# Substitutions in a nanobody against a DUF551 domain-containing protein

A tryptophan right behind the opening methionine was the most distinctive residue of this site on a DUF551 domain-containing protein from Gammaproteobacteria. It lay in a loop, and several strands and other loops completed the surface.

Target sequence: MWHSAETPPKGSIHLWTRDVITVTNHGNVYLLAYMHGENSGTWQRPEEFEPGEQVELWTEHPDKQKPKG

Starting nanobody: DVQLVESGGGLVQAGGSLRLSCAASGFTVISYLDYWGRQAPGKGREWVSGIISSTGSTAYASSVKGRFTISRDNAKNTLYLQMNNLKPEDTALYYCAKLFVGGGLYLYWGQGTQVTVSS

The predicted pose of the binder on its target:
Amino acid sequence: MWHSAETPPKGSIHLWTRDVITVTNHGNVYLLAYMHGENSGTWQRPEEFEPGEQVELWTEHPDKQKPKG
Amino acid sequence: DVQLVESGGGLVQAGGSLRLSCAASGFTVISYLDYWGRQAPGKGREWVSGIISSTGSTAYASSVKGRFTISRDNAKNTLYLQMNNLKPEDTALYYCAKLFVGGGLYLYWGQGTQVTVSS
């Protein structure tokens, strides 16, 4: 199932979610987590991201169902 | 030897249609997902459309939604992109990719096929 980056993986506030497979608007694929905040959150942003590159879509990783710390 | 070979590109007038194919060979397992990307001259790469192998679920970039259709033929091990109502801004090198998951992420892509849309 494809999911919009605007509907991120569910998780606890102030914790990183599980890693999920993400596709960016530039066609790059990363294994990334999302950090929930009180009003909004943020996707993990690797240093390899190009200017203007953003997570666009994600799908479940079959082996990574546990949140990061 | 694993290989992805795109075909079906060419020169077409605006409003026209093309169907791209991506023939896969040498893979012994089914990919987790497949997708098409494109790169216009002098611009960065852009994700276009993807399909998840296990569910057949599809997604499209907003710039192509309603005009492009991704599909697979598992018997032929071939990925397709039907492109309708083509516009000059669709001009790009189109490439397919296959993502495999197992201990890590393994991404394979082809050399691409050129699509040129004239006004």

All structures and outcomes here were computed rather than measured, with each substitution judged from its predicted interface. Numbering runs sequentially along each chain and follows no antibody scheme.

At the start, the binder's L33, I52, S57 and A59 surrounded that tryptophan, target W2. Binder Y32 and CDR3 covered a largely nonpolar patch including target I21, V29, L31 and P62, while binder Y35, R45 and W47 hydrogen-bonded to the target's N25 to N28 stretch.

## I52→R, A59→F and L105→F

After I52→R and A59→F in CDR2 and L105→F in CDR3, the binder showed a large loss in predicted affinity relative to the start. Its I52 had rested against target M1, W2 and T59, A59 against W2, and L105 against I21 and L31. The variant could not be placed reliably. Crowding by the larger side chains was plausible, but none could be singled out.

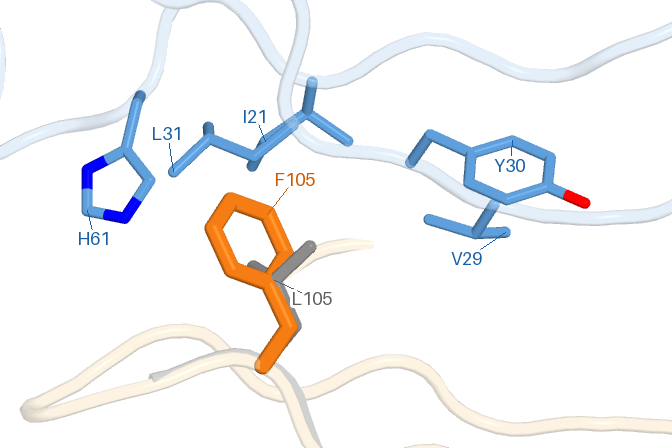
L105→F is laid onto the earlier pose, with the old side chain gray, the new one orange, and target residues including I21, V29 and L31 blue. The close-ups each come from a single predicted structure, whose polar contacts are dashed; the text follows the consensus of the predictions, so the two can differ.

## I52→L, T55→D and S57→D

Checked in silico, the CDR2 substitutions I52→L, T55→D and S57→D looked like an upgrade on the start. L52 kept the same target neighbours. D55 hydrogen-bonded to the backbone of target M1, which threonine had only grazed. D57 kept serine's main-chain bond to target W2, added a bond to that residue's backbone, and packed against M1 and W2. Binder Y32 lost contact with target T59.

Carboxylates are good partners for the backbone NH groups at the start of a chain, which may have helped. All three substitutions were carried forward.

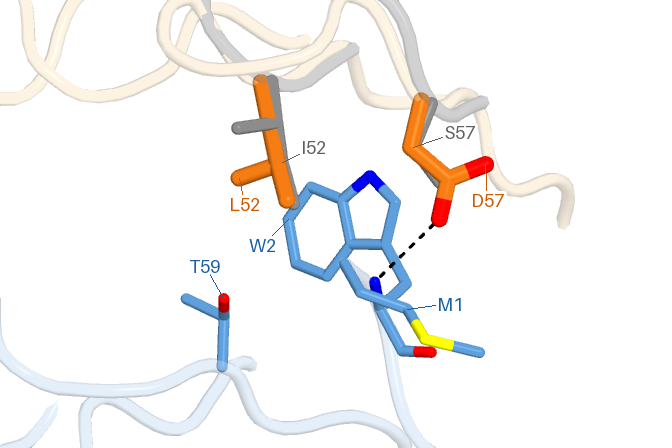
I52→L and S57→D are shown with target M1, W2 and T59.

## G50→V

What G50→V in CDR2 did to predicted binding, relative to the best design so far, was improve it. Glycine had hardly reached target W2, whereas valine packed against it, probably filling a gap beside the ring. Binder W47 also gained a hydrogen bond to target E56 and lost contact with G27. V50 was kept.

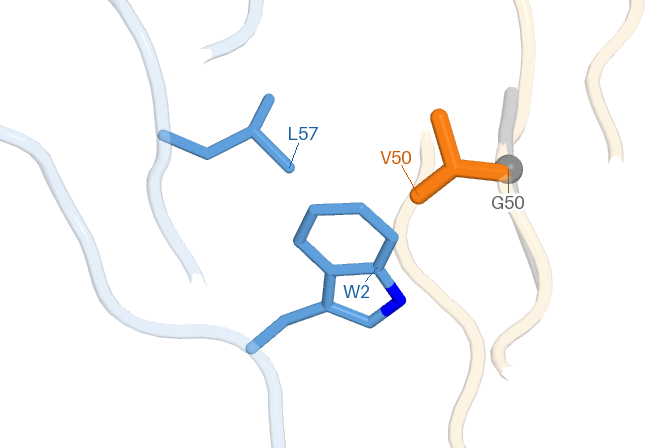
G50→V is shown with target W2 and L57.

## T58→W

With T58→W in CDR2, the variant's predicted affinity decreased. Tryptophan only brushed target W2, as threonine had, and binder D55 lost its bond to target M1. The bulk apparently disturbed the loop without adding useful packing.

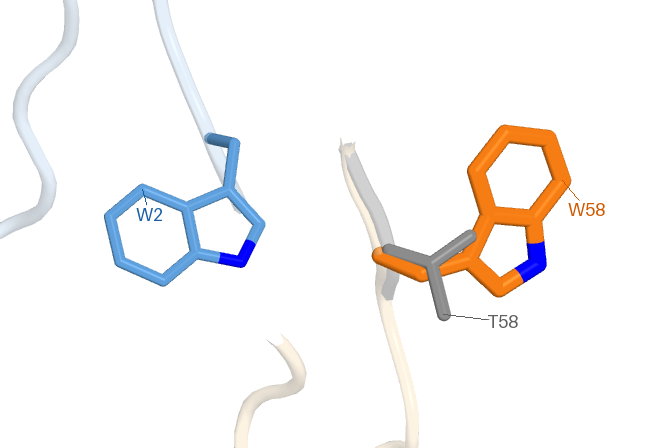
T58→W is shown beside target W2.

## L52→F

The computed binding outlook for L52→F was strongly negative. Phenylalanine still met target W2 and T59 but lost leucine's contact with M1. Binder D55 and D57 also let go of M1, and the main chain of D57 lost its bond to target W2. The ring seemed too large to let CDR2 sit closely against the target's N-terminus.

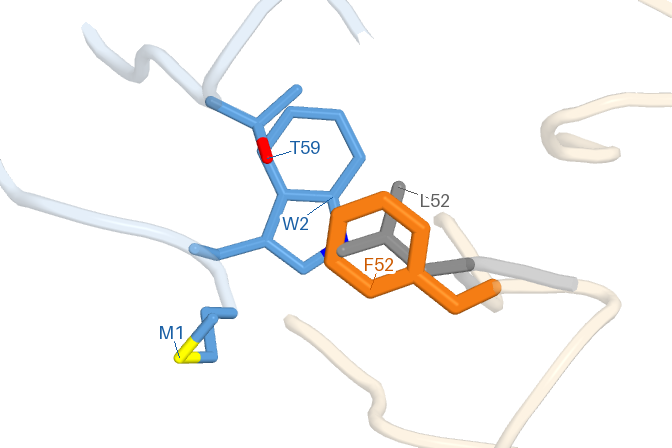
L52→F is shown with target M1, W2 and T59.

## L52→I

Put simply, L52→I was predicted to make the binder stick less tightly. Both isomers touched target M1, W2 and T59, so the contacts did not explain it. Isoleucine branches closer to the backbone and may have fitted less comfortably. This reversal suggested that leucine had contributed to the earlier CDR2 gain.

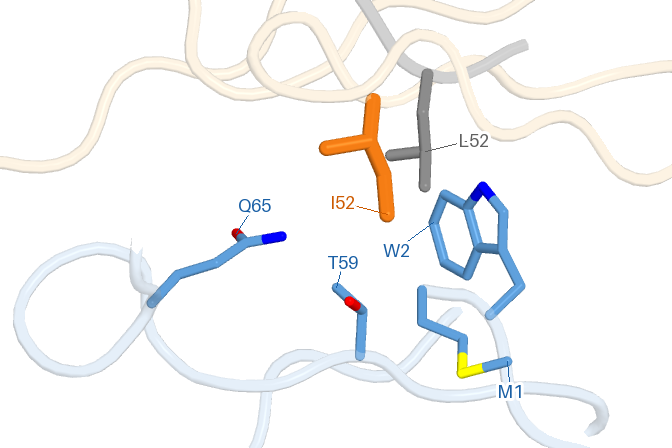
L52→I is shown among target M1, W2, T59 and Q65.

## Y32→V, Y35→D and L105→I

After Y32→V and Y35→D in CDR1 and L105→I in CDR3, predicted affinity fell far below that of the best design so far. V32 kept target P62 but lost I21 and the bond to the E60 backbone. D35 no longer bonded to target G27, and I105 held target L31 but not I21 or Y30.

Binder L107 picked up target V29, while binder W47, D57 and A59 each shed a contact. Uncovering target I21 was one possible cause among several.

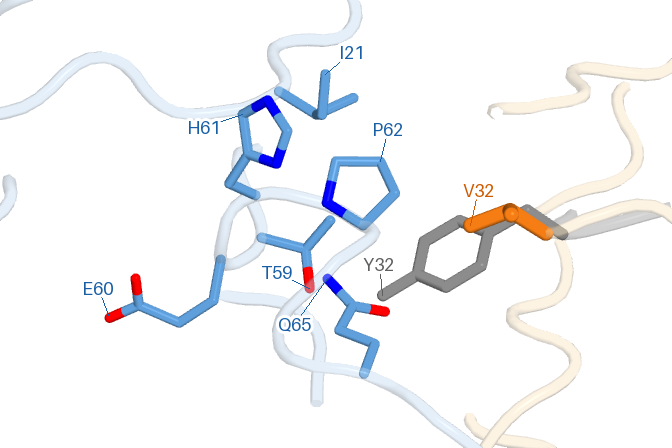
Y32→V is shown with target residues including I21, E60 and P62.

## L52→Y

Checked in silico, L52→Y looked like a severe downgrade. Leucine had nestled among target M1, W2 and T59, but tyrosine left no dependable model of the complex. Together with the phenylalanine result, this suggested too little room for an aromatic ring.

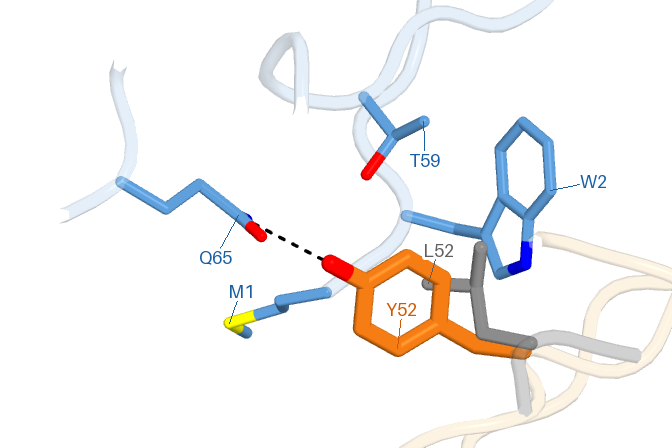
L52→Y is shown with target M1, W2, T59 and Q65.

## Y32→Q and L52→I

What Y32→Q with L52→I did to modelled binding was reduce it sharply. Glutamine kept target P62 but gave up I21 and the E60 backbone bond, and binder L105 also came away from I21. I52 retained leucine's contacts. Since L52→I alone had cost less, losing the tyrosine probably added to the damage.

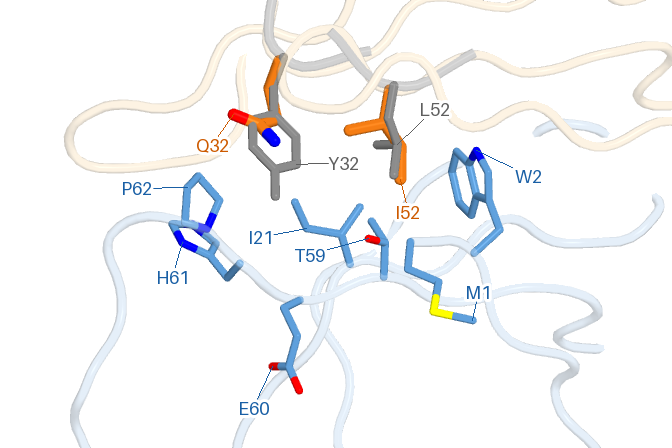
Y32→Q and L52→I are shown with target residues including W2, I21, E60 and P62.

## Y32→F, D55→E and D57→E

With Y32→F, D55→E and D57→E, the variant's computed affinity decreased. F32 kept target I21 and P62 and added T59, but lacked the hydroxyl to bond with E60. E55 lost its hold on target M1, while E57 kept aspartate's contacts and also bonded to the M1 backbone. Binder Y35 gained packing against target G27. Either lost hydrogen bond could have outweighed these additions.

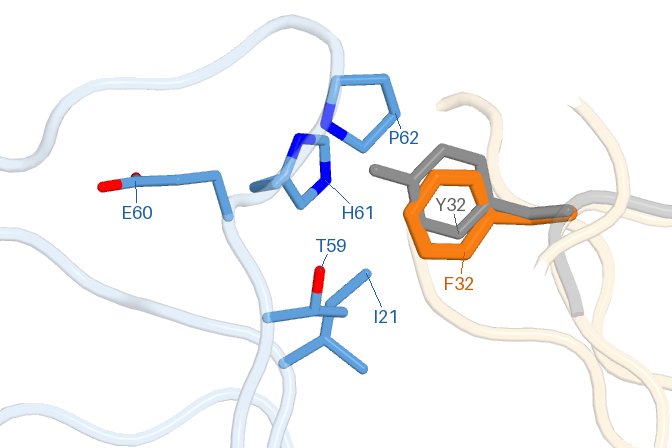
Y32→F is shown with target I21 and T59 through P62.

## V50→G, D55→E and D57→S

For V50→G, D55→E and D57→S together, the predicted binding outlook was very poor. Glycine gave up valine's packing against target W2, and S57 kept only its main-chain bond to that residue. Here E55 did bond to target M1 and packed against it too, so the thinner cover around W2 seemed the likelier cause.

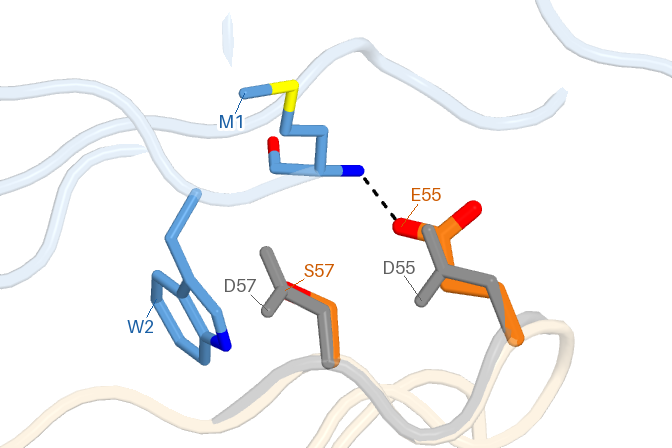
D57→S and D55→E are shown with target M1 and W2.

## D57→S

Put simply, D57→S alone was expected to leave the binder sticking much as before. Serine lost the packing against target M1 and W2 and the side-chain hydrogen bond, but kept the main-chain bond to W2. Binder V50 gained contact with target L57.

Aspartate's extra contacts thus seemed dispensable, pointing to V50→G, D55→E or the combination for the preceding loss. The best design so far retained D57.

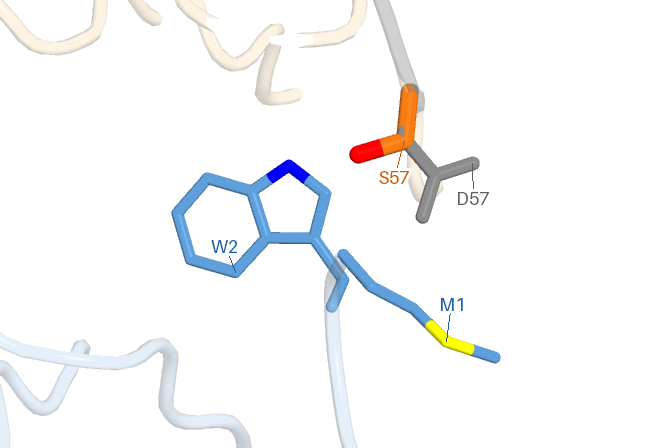
D57→S is shown beside target M1 and W2.

## D55→Y

After D55→Y, the binder showed a loss in predicted affinity. Tyrosine found no stable contact to replace aspartate's bond with the target M1 backbone, although binder V50 reached target L57. A short hydrogen-bond acceptor appeared better suited to this spot.

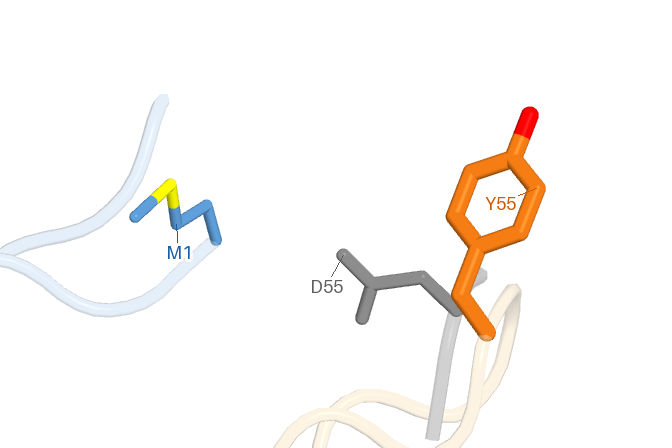
D55→Y is shown beside target M1.

## Y35→Q and S54→G

Checked in silico, Y35→Q in CDR1 with S54→G in CDR2 looked like an upgrade. Glutamine preserved the bond to the target G27 backbone and also packed against that residue. Binder L107 gained target V29, while binder W47 lost target V23 and its bond to E56.

Neither residue at binder position 54 made a lasting contact. A slimmer donor at 35 may have fitted better, or glycine may have eased the CDR2 turn. Their effects were not separated, and both were carried forward.

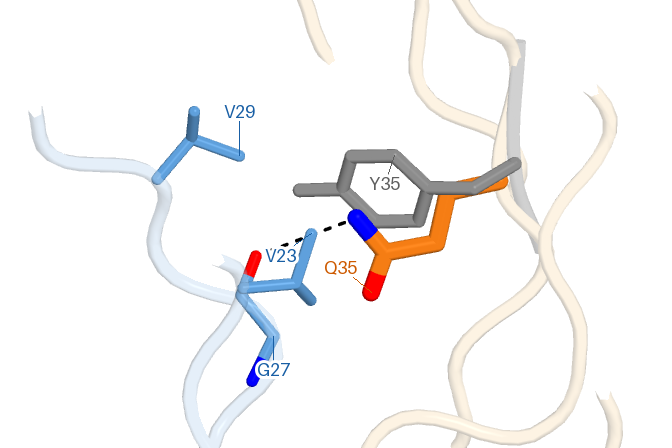
Y35→Q is shown with target V23, G27 and V29.

## L99→K, V101→G and L107→M

What L99→K, V101→G and L107→M in CDR3 did to predicted binding was reduce it greatly. L99 had covered target I21 and V29, V101 had met target H61 and P62, and L107 had touched target V29. No trustworthy pose emerged. Placing a charge on a nonpolar patch while removing another side chain offered a reasonable but unconfirmed explanation.

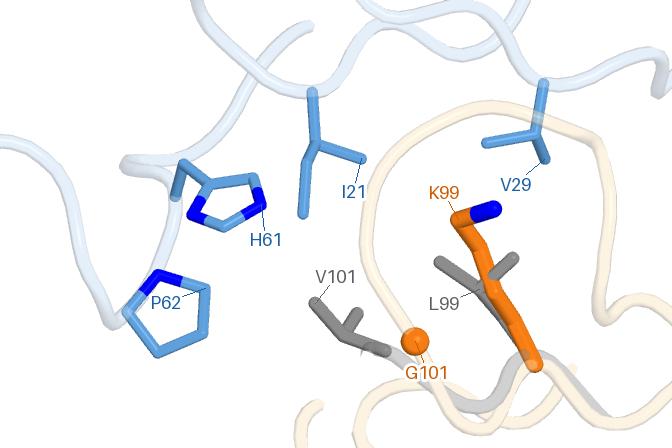
L99→K and V101→G are laid onto the earlier pose with target I21, V29, H61 and P62.

## Y32→F, L52→I and D57→S

With Y32→F, L52→I and D57→S, the variant's modelled affinity decreased. F32 again lost the bond to target E60 and gained T59. I52 kept leucine's partners, and S57 retained contact with target M1 and its main-chain bond to W2. Because L52→I had been unfavorable alone, the cost of removing the tyrosine hydroxyl remained uncertain.

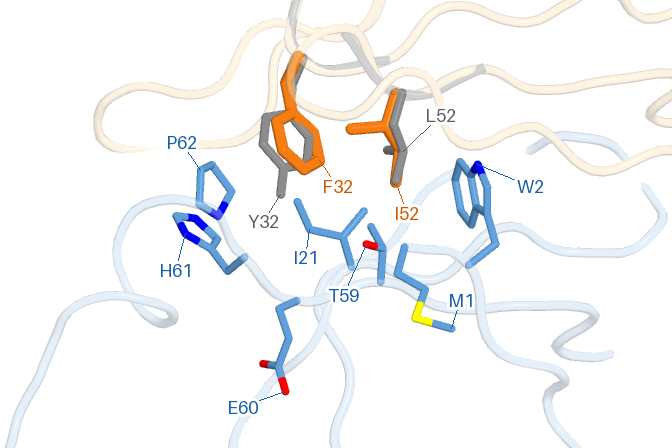
Y32→F and L52→I are shown with target residues including W2, I21, T59 and E60.

## V29→E, L33→M and G102→T

The computed binding outlook for the binder's V29→E and L33→M in CDR1 and G102→T in CDR3 was likely neutral. Methionine packed against target W2 as leucine had, and binder positions 29 and 102 made no consistent contact before or after. Binder R45 lost its bond to target N28 without an evident net cost. These substitutions were not kept.

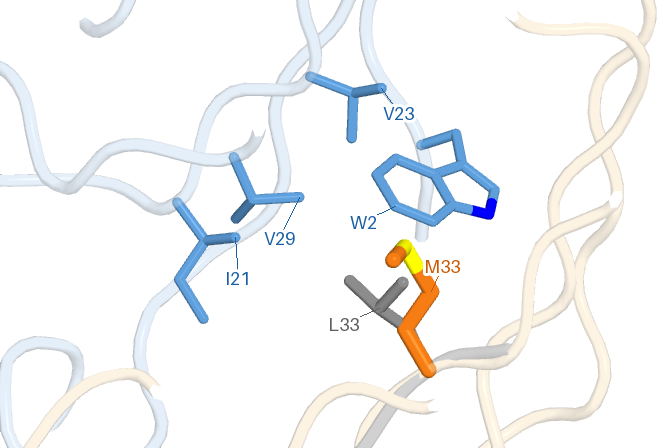
L33→M is shown with target W2, I21, V23 and V29.

## The final design and what the predictions favored

The best design overall carried Y35→Q, G50→V, I52→L, S54→G, T55→D and S57→D. It was predicted to bind far better than the start, with a confidently modelled interface.

Final sequence: DVQLVESGGGLVQAGGSLRLSCAASGFTVISYLDQWGRQAPGKGREWVSVILSGDGDTAYASSVKGRFTISRDNAKNTLYLQMNNLKPEDTALYYCAKLFVGGGLYLYWGQGTQVTVSS

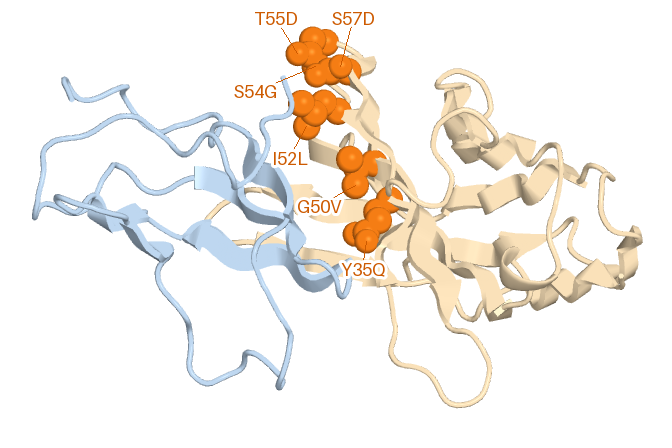
The final complex is shown with the target pale blue, the binder pale orange, and side chains that differ from the start as orange spheres.

Around target M1 and W2, the predictions favored close aliphatic packing, with valine at binder position 50 and leucine at 52. Isoleucine at 52 fared worse, and aromatic rings far worse. Aspartate was preferred at binder position 55, where it bonded to the target backbone, whereas 57 accepted serine or aspartate with its main-chain bond intact. Tyrosine at 55 and tryptophan at 58 were choices to avoid.

Over target I21, V29, L31 and P62, the predictions favored keeping the binder's aromatic Y32 and nonpolar L99, V101, L105 and L107. Beside target G27 they favored a hydrogen-bond donor at binder position 35, best seen as glutamine paired with G54. These preferences came from grouped substitutions and were less certain individually, but variants that uncovered target I21 or put a charge at the binder position facing it were predicted to bind far worse.